Tuning a minibinder against a bacterial PH domain-containing protein

The target was a PH domain-containing protein from Bacteria candidate phyla, or possibly one domain of it: MFSQGEREEVERWLRNFVTSHAKRESPRVEVVVAAEGPRDGRCYAVRLRLGERSAPSPGEEALELPFAEVAEGRSRMAWCEGLAARVRAMARELGEGGRGERKSA

The starting design was a 69-residue minibinder: SLSEEDKEFLQQTLDAVLKKLKKNGSIEEIRKKLEKFFEWFKKMFPEFKNFEIYLEEKNGNLVPRVREV

Structure prediction before any mutation:
Amino acid sequence: MFSQGEREEVERWLRNFVTSHAKRESPRVEVVVAAEGPRDGRCYAVRLRLGERSAPSPGEEALELPFAEVAEGRSRMAWCEGLAARVRAMARELGEGGRGERKSA
Amino acid sequence: SLSEEDKEFLQQTLDAVLKKLKKNGSIEEIRKKLEKFFEWFKKMFPEFKNFEIYLEEKNGNLVPRVREV
């Protein structure tokens, strides 16, 4: 369905979207986006990193977003709001964990 | 001013929205929906707050454009 050029274009969009929302919560967060292989349903895999820490945690699966879902969702308000909320939650979790041993309430 | 990455991000988004909208509706209806989307989009991405969109017809094709206000 997607050409390599289309996947790269949508990947750049996703990275920009995720980076914008993640850095509002924690300016030092690094965004990692990788394209998964065909066996896994042709998805992007998204993680946030802060130093050696990550969200999702290393023992958890990355945030997986199908290529077609991202391509379609970028034109939909509700989808964008949902993804933004997930990204902000991930960044917040990462920032809280990075401030020592503080426990969430 | 916007970085090249920000310009690409904005243009990709508007192109995707317009492509979806062109499947249905008159030019005026499409423009109205695109403007509504962009007003919402600026809430999510305040770096674009000083921009407005317009539709340009070029060689029979609608193209979304932006300009700084």
């Amino acid at each position: 369905m997607f050409s390599q050029g289309e996947r790269e274009e949508v990947e750049r969009w996703l990275r920009n979207f995720v980076t914008s929302h993640a850095k509002r919560e924690s300016p030092r967060v690094e965004v990692v986006v990788a394209a998964e292989g065909p066996r896994d349903g042709r998805c992007y895999a998204v993680r946030l990193r802060l130093g050696e820490r990550s969200a999702p945690s290393p023992g958890e699966e990355a945030l997986e977003l199908p290529f077609a879902e991202v391509a379609e969702g970028r034109s939909r308000m509700a989808w964008c709001e949902g993804l933004a909320a997930r990204v902000r939650a991930m960044a917040r979790e990462l920032g809280e964990g990075g401030r020592g041993e503080r426990k969430s309430a | 001013s916007l970085s090249e990455e920000d310009k690409e991000f904005l243009q990709q988004t508007l192109d995707a929205v317009l492509k979806k909208l062109k499947k249905n509706g008159s030019i005026e209806e499409i423009r109205k929906k695109l403007e509504k989307f962009f007003e919402w989009f600026k809430k999510m991405f305040p770096e674009f707050k000083n921009f407005e969109i317009y539709l340009e017809e070029k060689n029979g094709n609608l193209v979304p454009r932006v300009r700084e206000v």

The site was mostly helical. The binder's first helix lay against target residues E9, R12, W13, N16 and F17, and reached R74, S75 and the loop residue R76. Its second helix and the following loop met target residues F17, S20, H21, R24, S75, M77, C80 and E81.

All structures and binding outcomes here were computed, and none has been tested experimentally. Each variant was built on and compared with the baseline, the best design up to that point.

1. With K20R included, the binder was predicted to outbind the starting design. Lysine had sat near the like-charged target R76. Arginine kept that charge but packed against R76 and hydrogen-bonded to target S75, including its backbone, while binder F37 also gained contact with R76. Arginine's broad, donor-rich tip probably outweighed the repulsion. K20R joined the baseline.

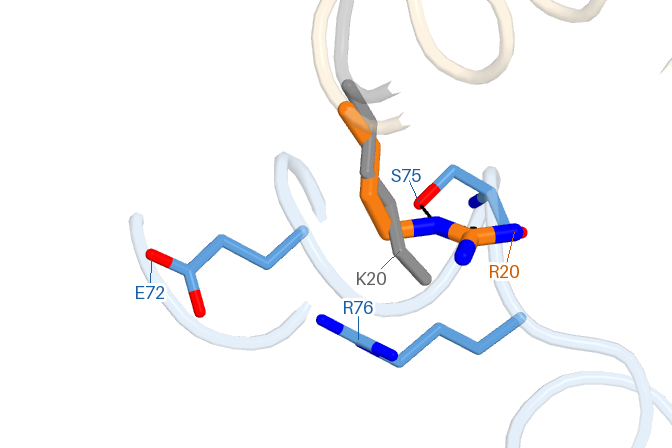
K20R beside target E72, S75 and R76, with the old side chain gray, the new one orange and target residues blue. Only one of the repeated predictions is pictured each time, with dashes for its possible hydrogen bonds; only those that persist from model to model count as bonds in the text.

2. Judged against the baseline, the V17I/F37M variant's modelled hold was far looser. Binder position 17 still met target S75, but methionine only grazed S75 and M77, where the phenylalanine had rested against both and R76. Binder Q12 also lost a hydrogen bond to target R74. Losing the flat ring may have hurt, though the pair left the blame unclear.

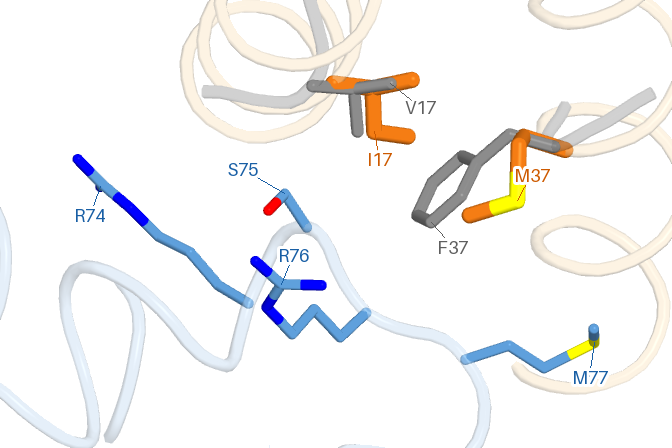
F37M and V17I with target R74, S75, R76 and M77.

3. For R20Y/F45Y, the prediction was much looser binding. Y20 touched target S75 without arginine's hydrogen bonds. Y45 gained a hydrogen bond to target H21 but lost contact with F17, and binder F37 came away from target S75 and R76. Either substitution could have contributed.

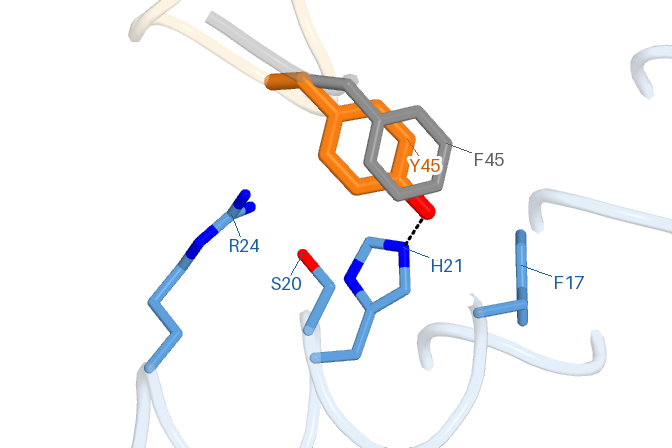
F45Y with target F17, S20, H21 and R24.

4. The E8K variant was predicted to bind worse. Glutamate had formed a salt bridge with target R12, whereas lysine found no lasting partner. Replacing an attractive charge with a repulsive one was the likely cost, and binder Q12 also lost contact with target W13 and its bond to R74.

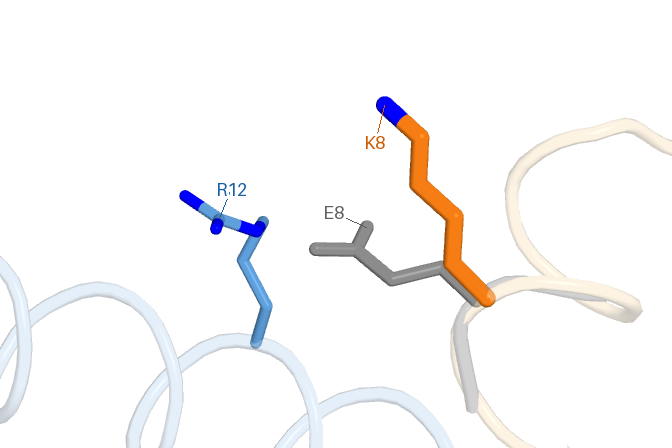
E8K beside target R12.

5. With V17I alone, the binder was expected to underperform the baseline. Both side chains rested on target S75, and only the bond from binder Q12 to target R74 disappeared. The contacts did not clearly explain why one extra carbon hurt.

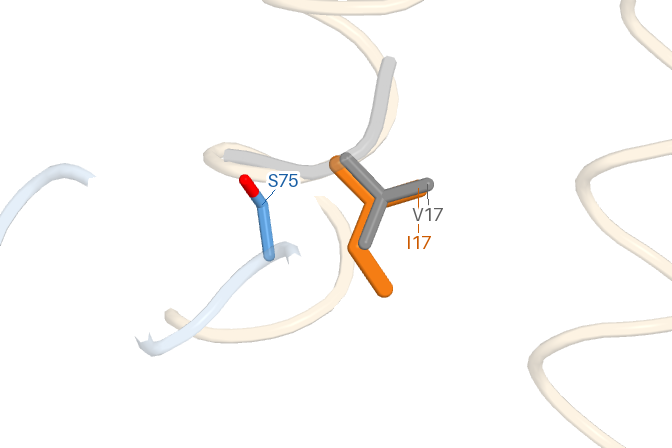
V17I beside target S75.

6. Compared with the baseline, the R20Y variant's predicted grip was far weaker. Tyrosine merely brushed target S75, giving up the hydrogen bonds there and the packing against R76. Binder Q12 and F37 shed contacts too. R20Y was thus sufficient for a large loss, leaving the role of F45Y in variant 3 unresolved.

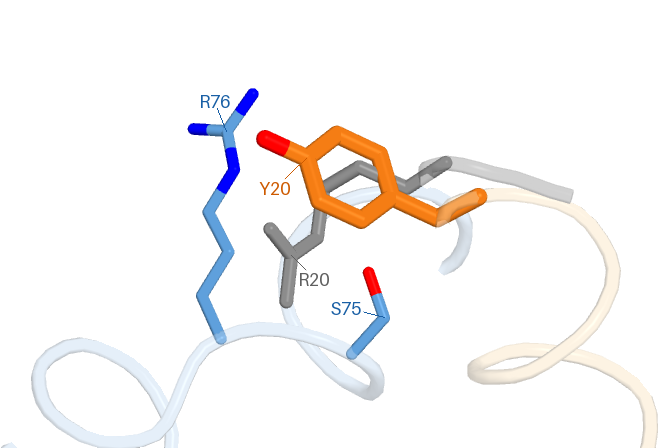
R20Y with target S75 and R76.

7. As for F45V, modelled binding was much looser. Phenylalanine had stretched from the binder's loop to target F17, S20 and H21, but valine only skimmed the last two. The short, branched side chain probably lacked the reach.

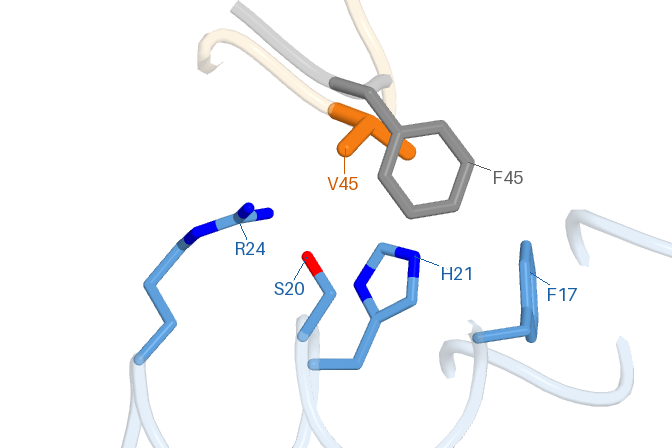
F45V with target F17, S20, H21 and R24.

8. The E5H/F37Y variant bound worse in the prediction. Binder position 5 hardly touched target N16 before or after. Y37 kept the ring's packing and added a hydrogen bond to the backbone of target R74, while binder Q12 lost its own bond to R74. These contacts offered no clear cause.

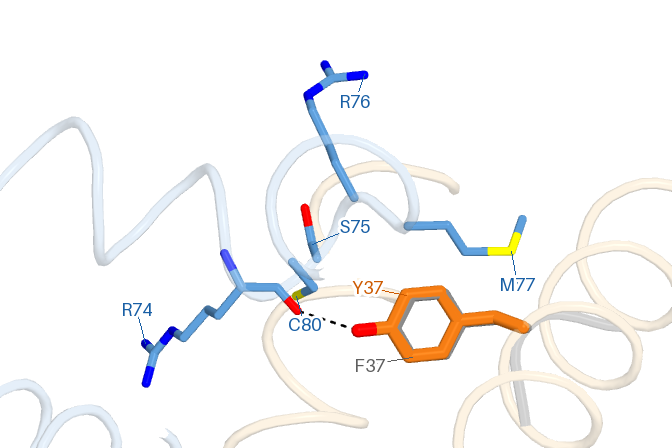
F37Y with target R74, S75, R76, M77 and C80.

9. Carrying G25Y/L34M, the binder was predicted to outbind the baseline. Neither position, one in a loop and one in the second helix, had steady contact with the target before or after, so the contacts did not explain the gain. An effect on the binder's own fold was possible. The bond from binder Q12 to target R74 vanished here too, suggesting it was dispensable. Both substitutions were carried forward.

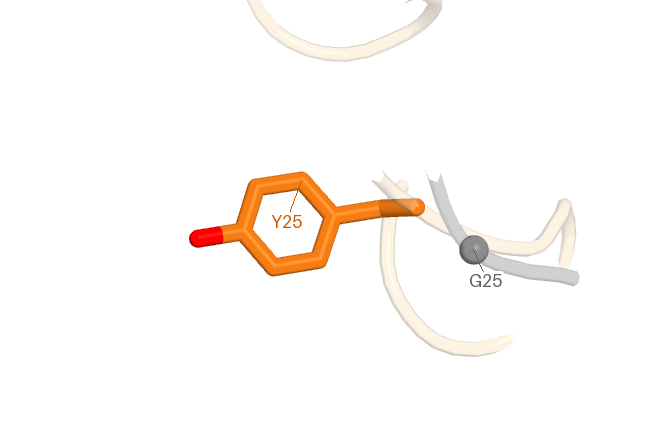
G25Y, with no target residue close enough to be drawn.

10. Against the new baseline, the R20V/P46A variant's computed hold was far looser. Valine scarcely reached target S75, and alanine gave up proline's faint contact with target R24. Binder Q12 and M44 also lost packing. The missing arginine hydrogen bonds were the likelier cause, although P46A was never tested alone.

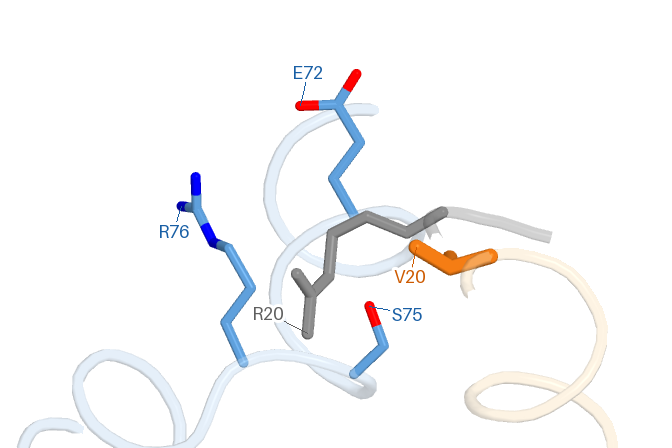
R20V with target E72, S75 and R76.

11. For E8R/F45L, the prediction was much weaker binding. R8 lay against target R12, putting two positive charges where a salt bridge had been. L45 kept contact with target H21 but lost F17 and S20. A new hydrogen bond from binder E47 to target S20 apparently could not compensate.

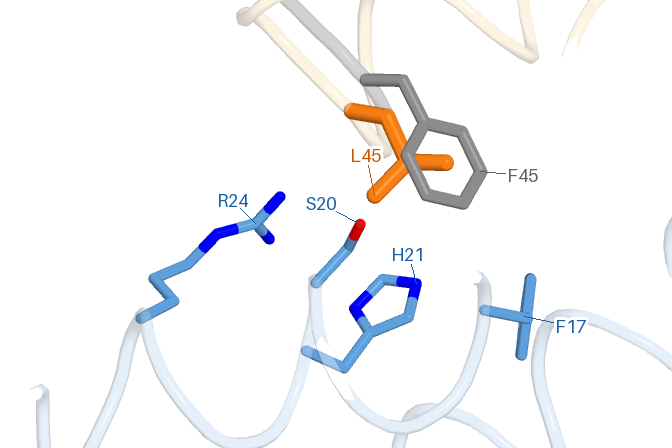
F45L with target F17, S20, H21 and R24.

12. The A16I/F37V variant was predicted to bind far worse. I16 added target W13 and S75 to alanine's contact with R74, while V37 kept only M77. The salt bridge from binder E8 to target R12 also broke. Extra bulk at 16 may have shifted the first helix, or valine may have underfilled the space at 37.

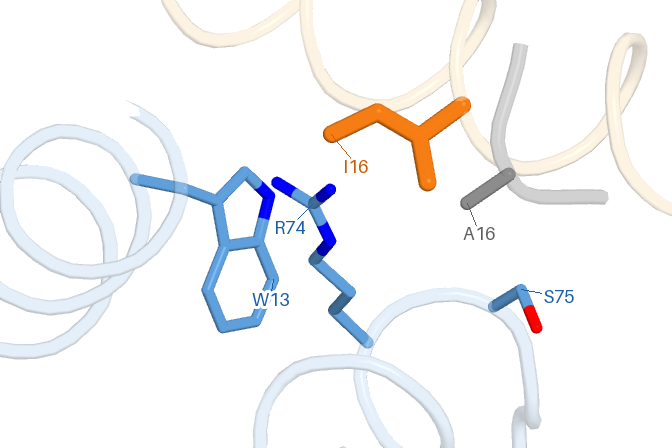
A16I with target W13, R74 and S75.

13. With E8A/F45L included, the binder was expected to fall short of the baseline. Alanine could not bridge to target R12, and L45 again packed only against H21. The loss was smaller than with E8R/F45L, suggesting that a neutral residue facing R12 cost less than a positive one.

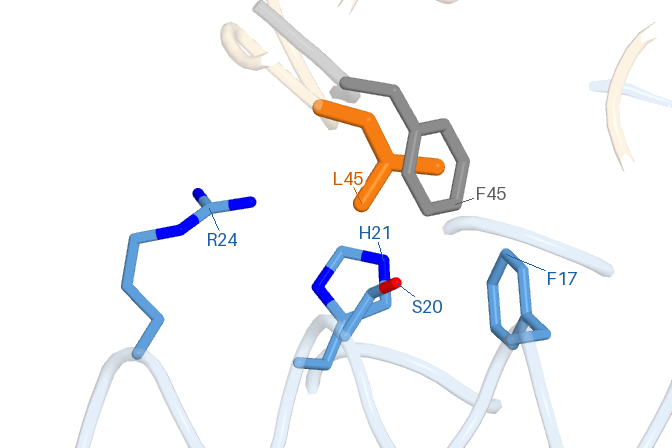
F45L beside target F17, S20, H21 and R24.

14. Judged against the baseline, the A16W/F45W variant's predicted hold was far weaker. The model could not place this binder reliably, so its contacts could not be read. Tryptophan may have been too large for the spot where alanine had met target R74.

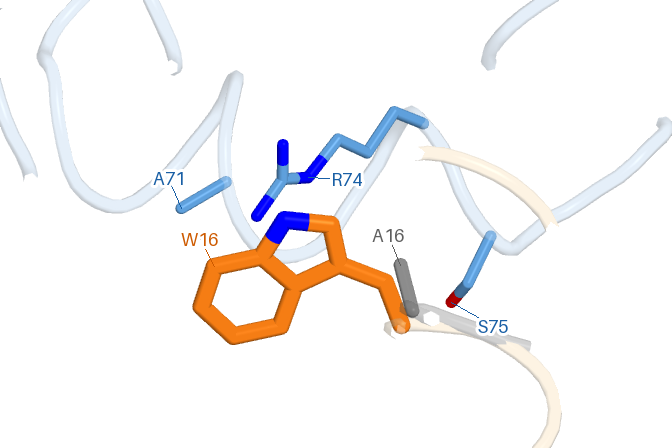
A16W, with the variant laid onto the earlier design's pose, beside target A71, R74 and S75.

15. As for Q12I/F45W, computed binding was looser. I12 packed against target E9 and W13 as glutamine had, while W45 kept F17 and S20 but lost H21. Neither effect was isolated, but this milder loss with F45W present pointed toward A16W as a problem in variant 14.

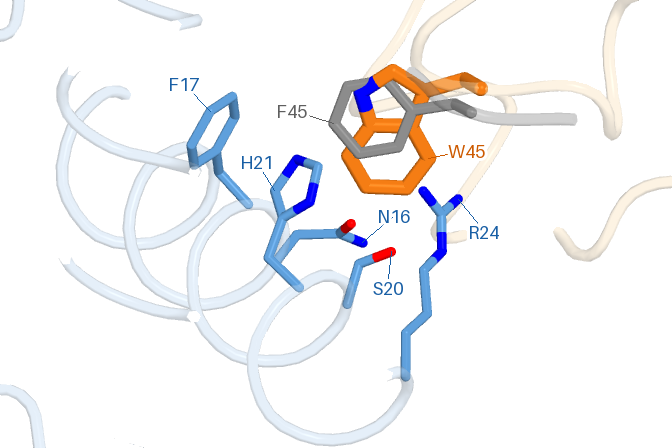
F45W with target N16, F17, S20, H21 and R24.

16. The F45M variant was predicted to bind about as well as the baseline. Long, flexible methionine reached the same target residues, F17, S20 and H21, so a ring seemed unnecessary. Binder Q12 and E47 gained hydrogen bonds, while binder M44 lost contact with target H21. The substitution was not kept.

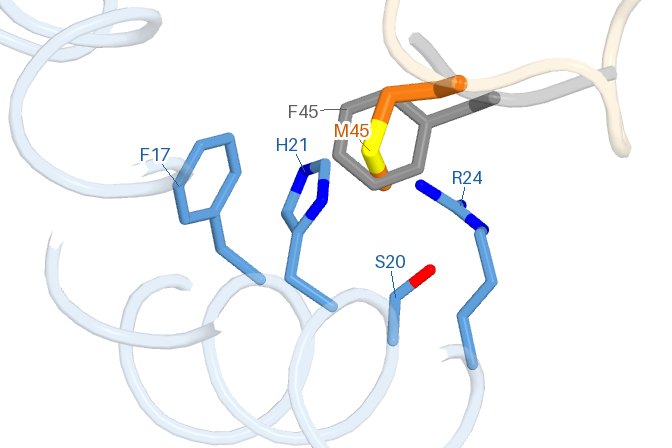
F45M with target F17, S20, H21 and R24.

17. Carrying R20E, the binder was expected to trail the baseline by a wide margin. Glutamate might have seemed a natural partner for target R76, but it formed no salt bridge and only grazed S75. Its carboxylate could not donate hydrogen bonds as arginine had, which probably mattered more than charge.

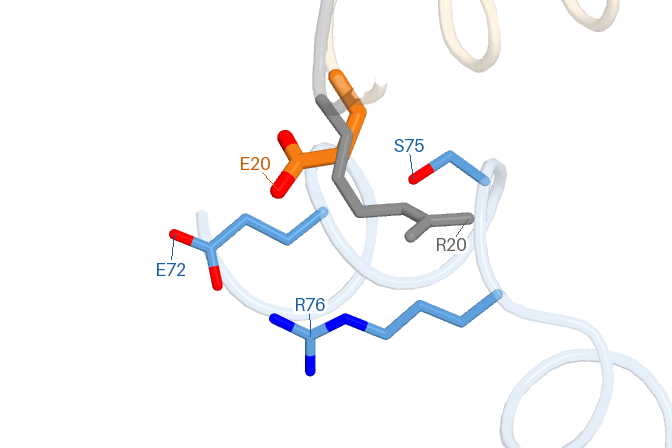
R20E with target E72, S75 and R76.

18. Compared with the baseline, the W40E/F45E variant's modelled hold was firmer. E40 still touched target M77 but gave up tryptophan's contacts with C80 and E81. E45 traded nonpolar packing for a hydrogen bond to target H21 and a salt bridge with R24, and binder P46 settled against R24. These polar partners plausibly drove the gain, though neither substitution was tested alone. Both were carried forward.

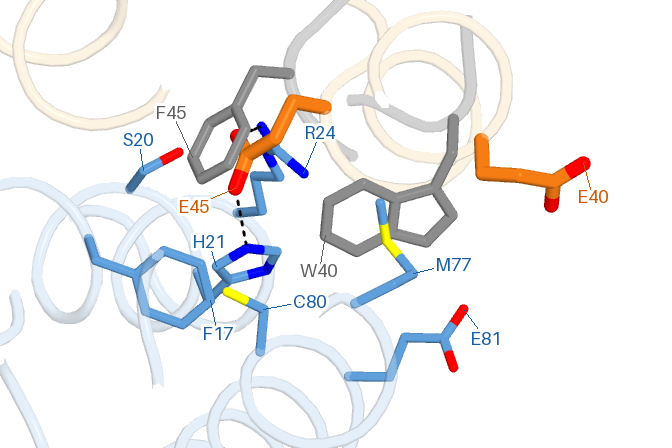
F45E and W40E with target F17, S20, H21, R24, M77, C80 and E81.

19. The Q12F variant was predicted to bind worse. Glutamine had lain against target E9 and W13, whereas phenylalanine kept only E9. The rigid ring may have fitted poorly beside W13, and binder Q12 stayed.

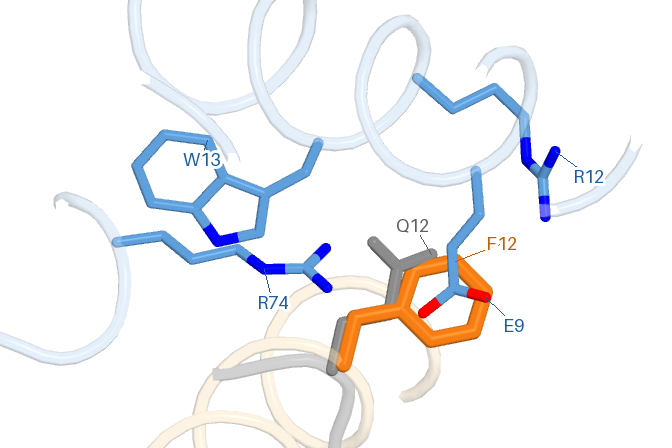
Q12F with target E9, R12, W13 and R74.

The best design overall carried K20R/G25Y/L34M/W40E/F45E. It had a confidently modelled interface and was predicted to bind far better than the start.

Its sequence was: SLSEEDKEFLQQTLDAVLKRLKKNYSIEEIRKKMEKFFEEFKKMEPEFKNFEIYLEEKNGNLVPRVREV

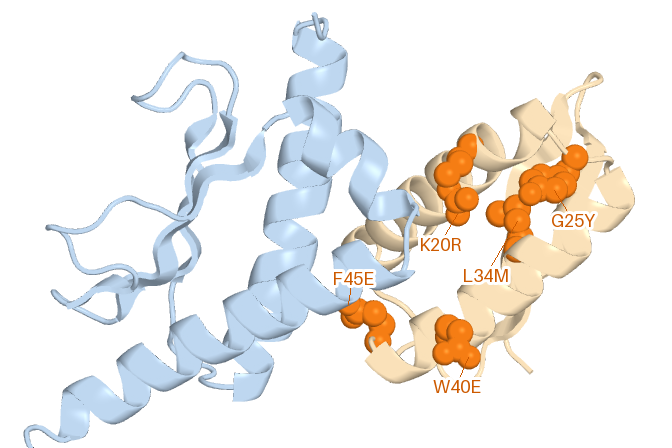
The final complex, with the target pale blue, the binder pale orange and side chains that differ from the start as orange spheres.

Along the binder's first helix, the predictions favored glutamate at 8 to pair with target R12 and arginine at 20 to hydrogen-bond with target S75. Between them, they favored keeping Q12 and the small A16 and V17, although position 16 was only changed in pairs. In the second helix, phenylalanine at 37 covered target S75, R76 and M77, and every variant replacing it fared worse, always alongside another substitution. Binder F9, T13 and M44 also carried the interface but were never varied.

At binder position 45, the predictions favored a side chain that reached and matched the target, either phenylalanine or methionine packing across F17, S20 and H21, or glutamate engaging H21 and R24. The glutamate, together with E40, did best. The Y25/M34 pair also helped, without steady target contact. The choices predicted to be worth avoiding were a positive charge at 8, phenylalanine at 12, added bulk at 16 or 17, valine at 45, and giving up arginine at 20, even for a charge that looked complementary.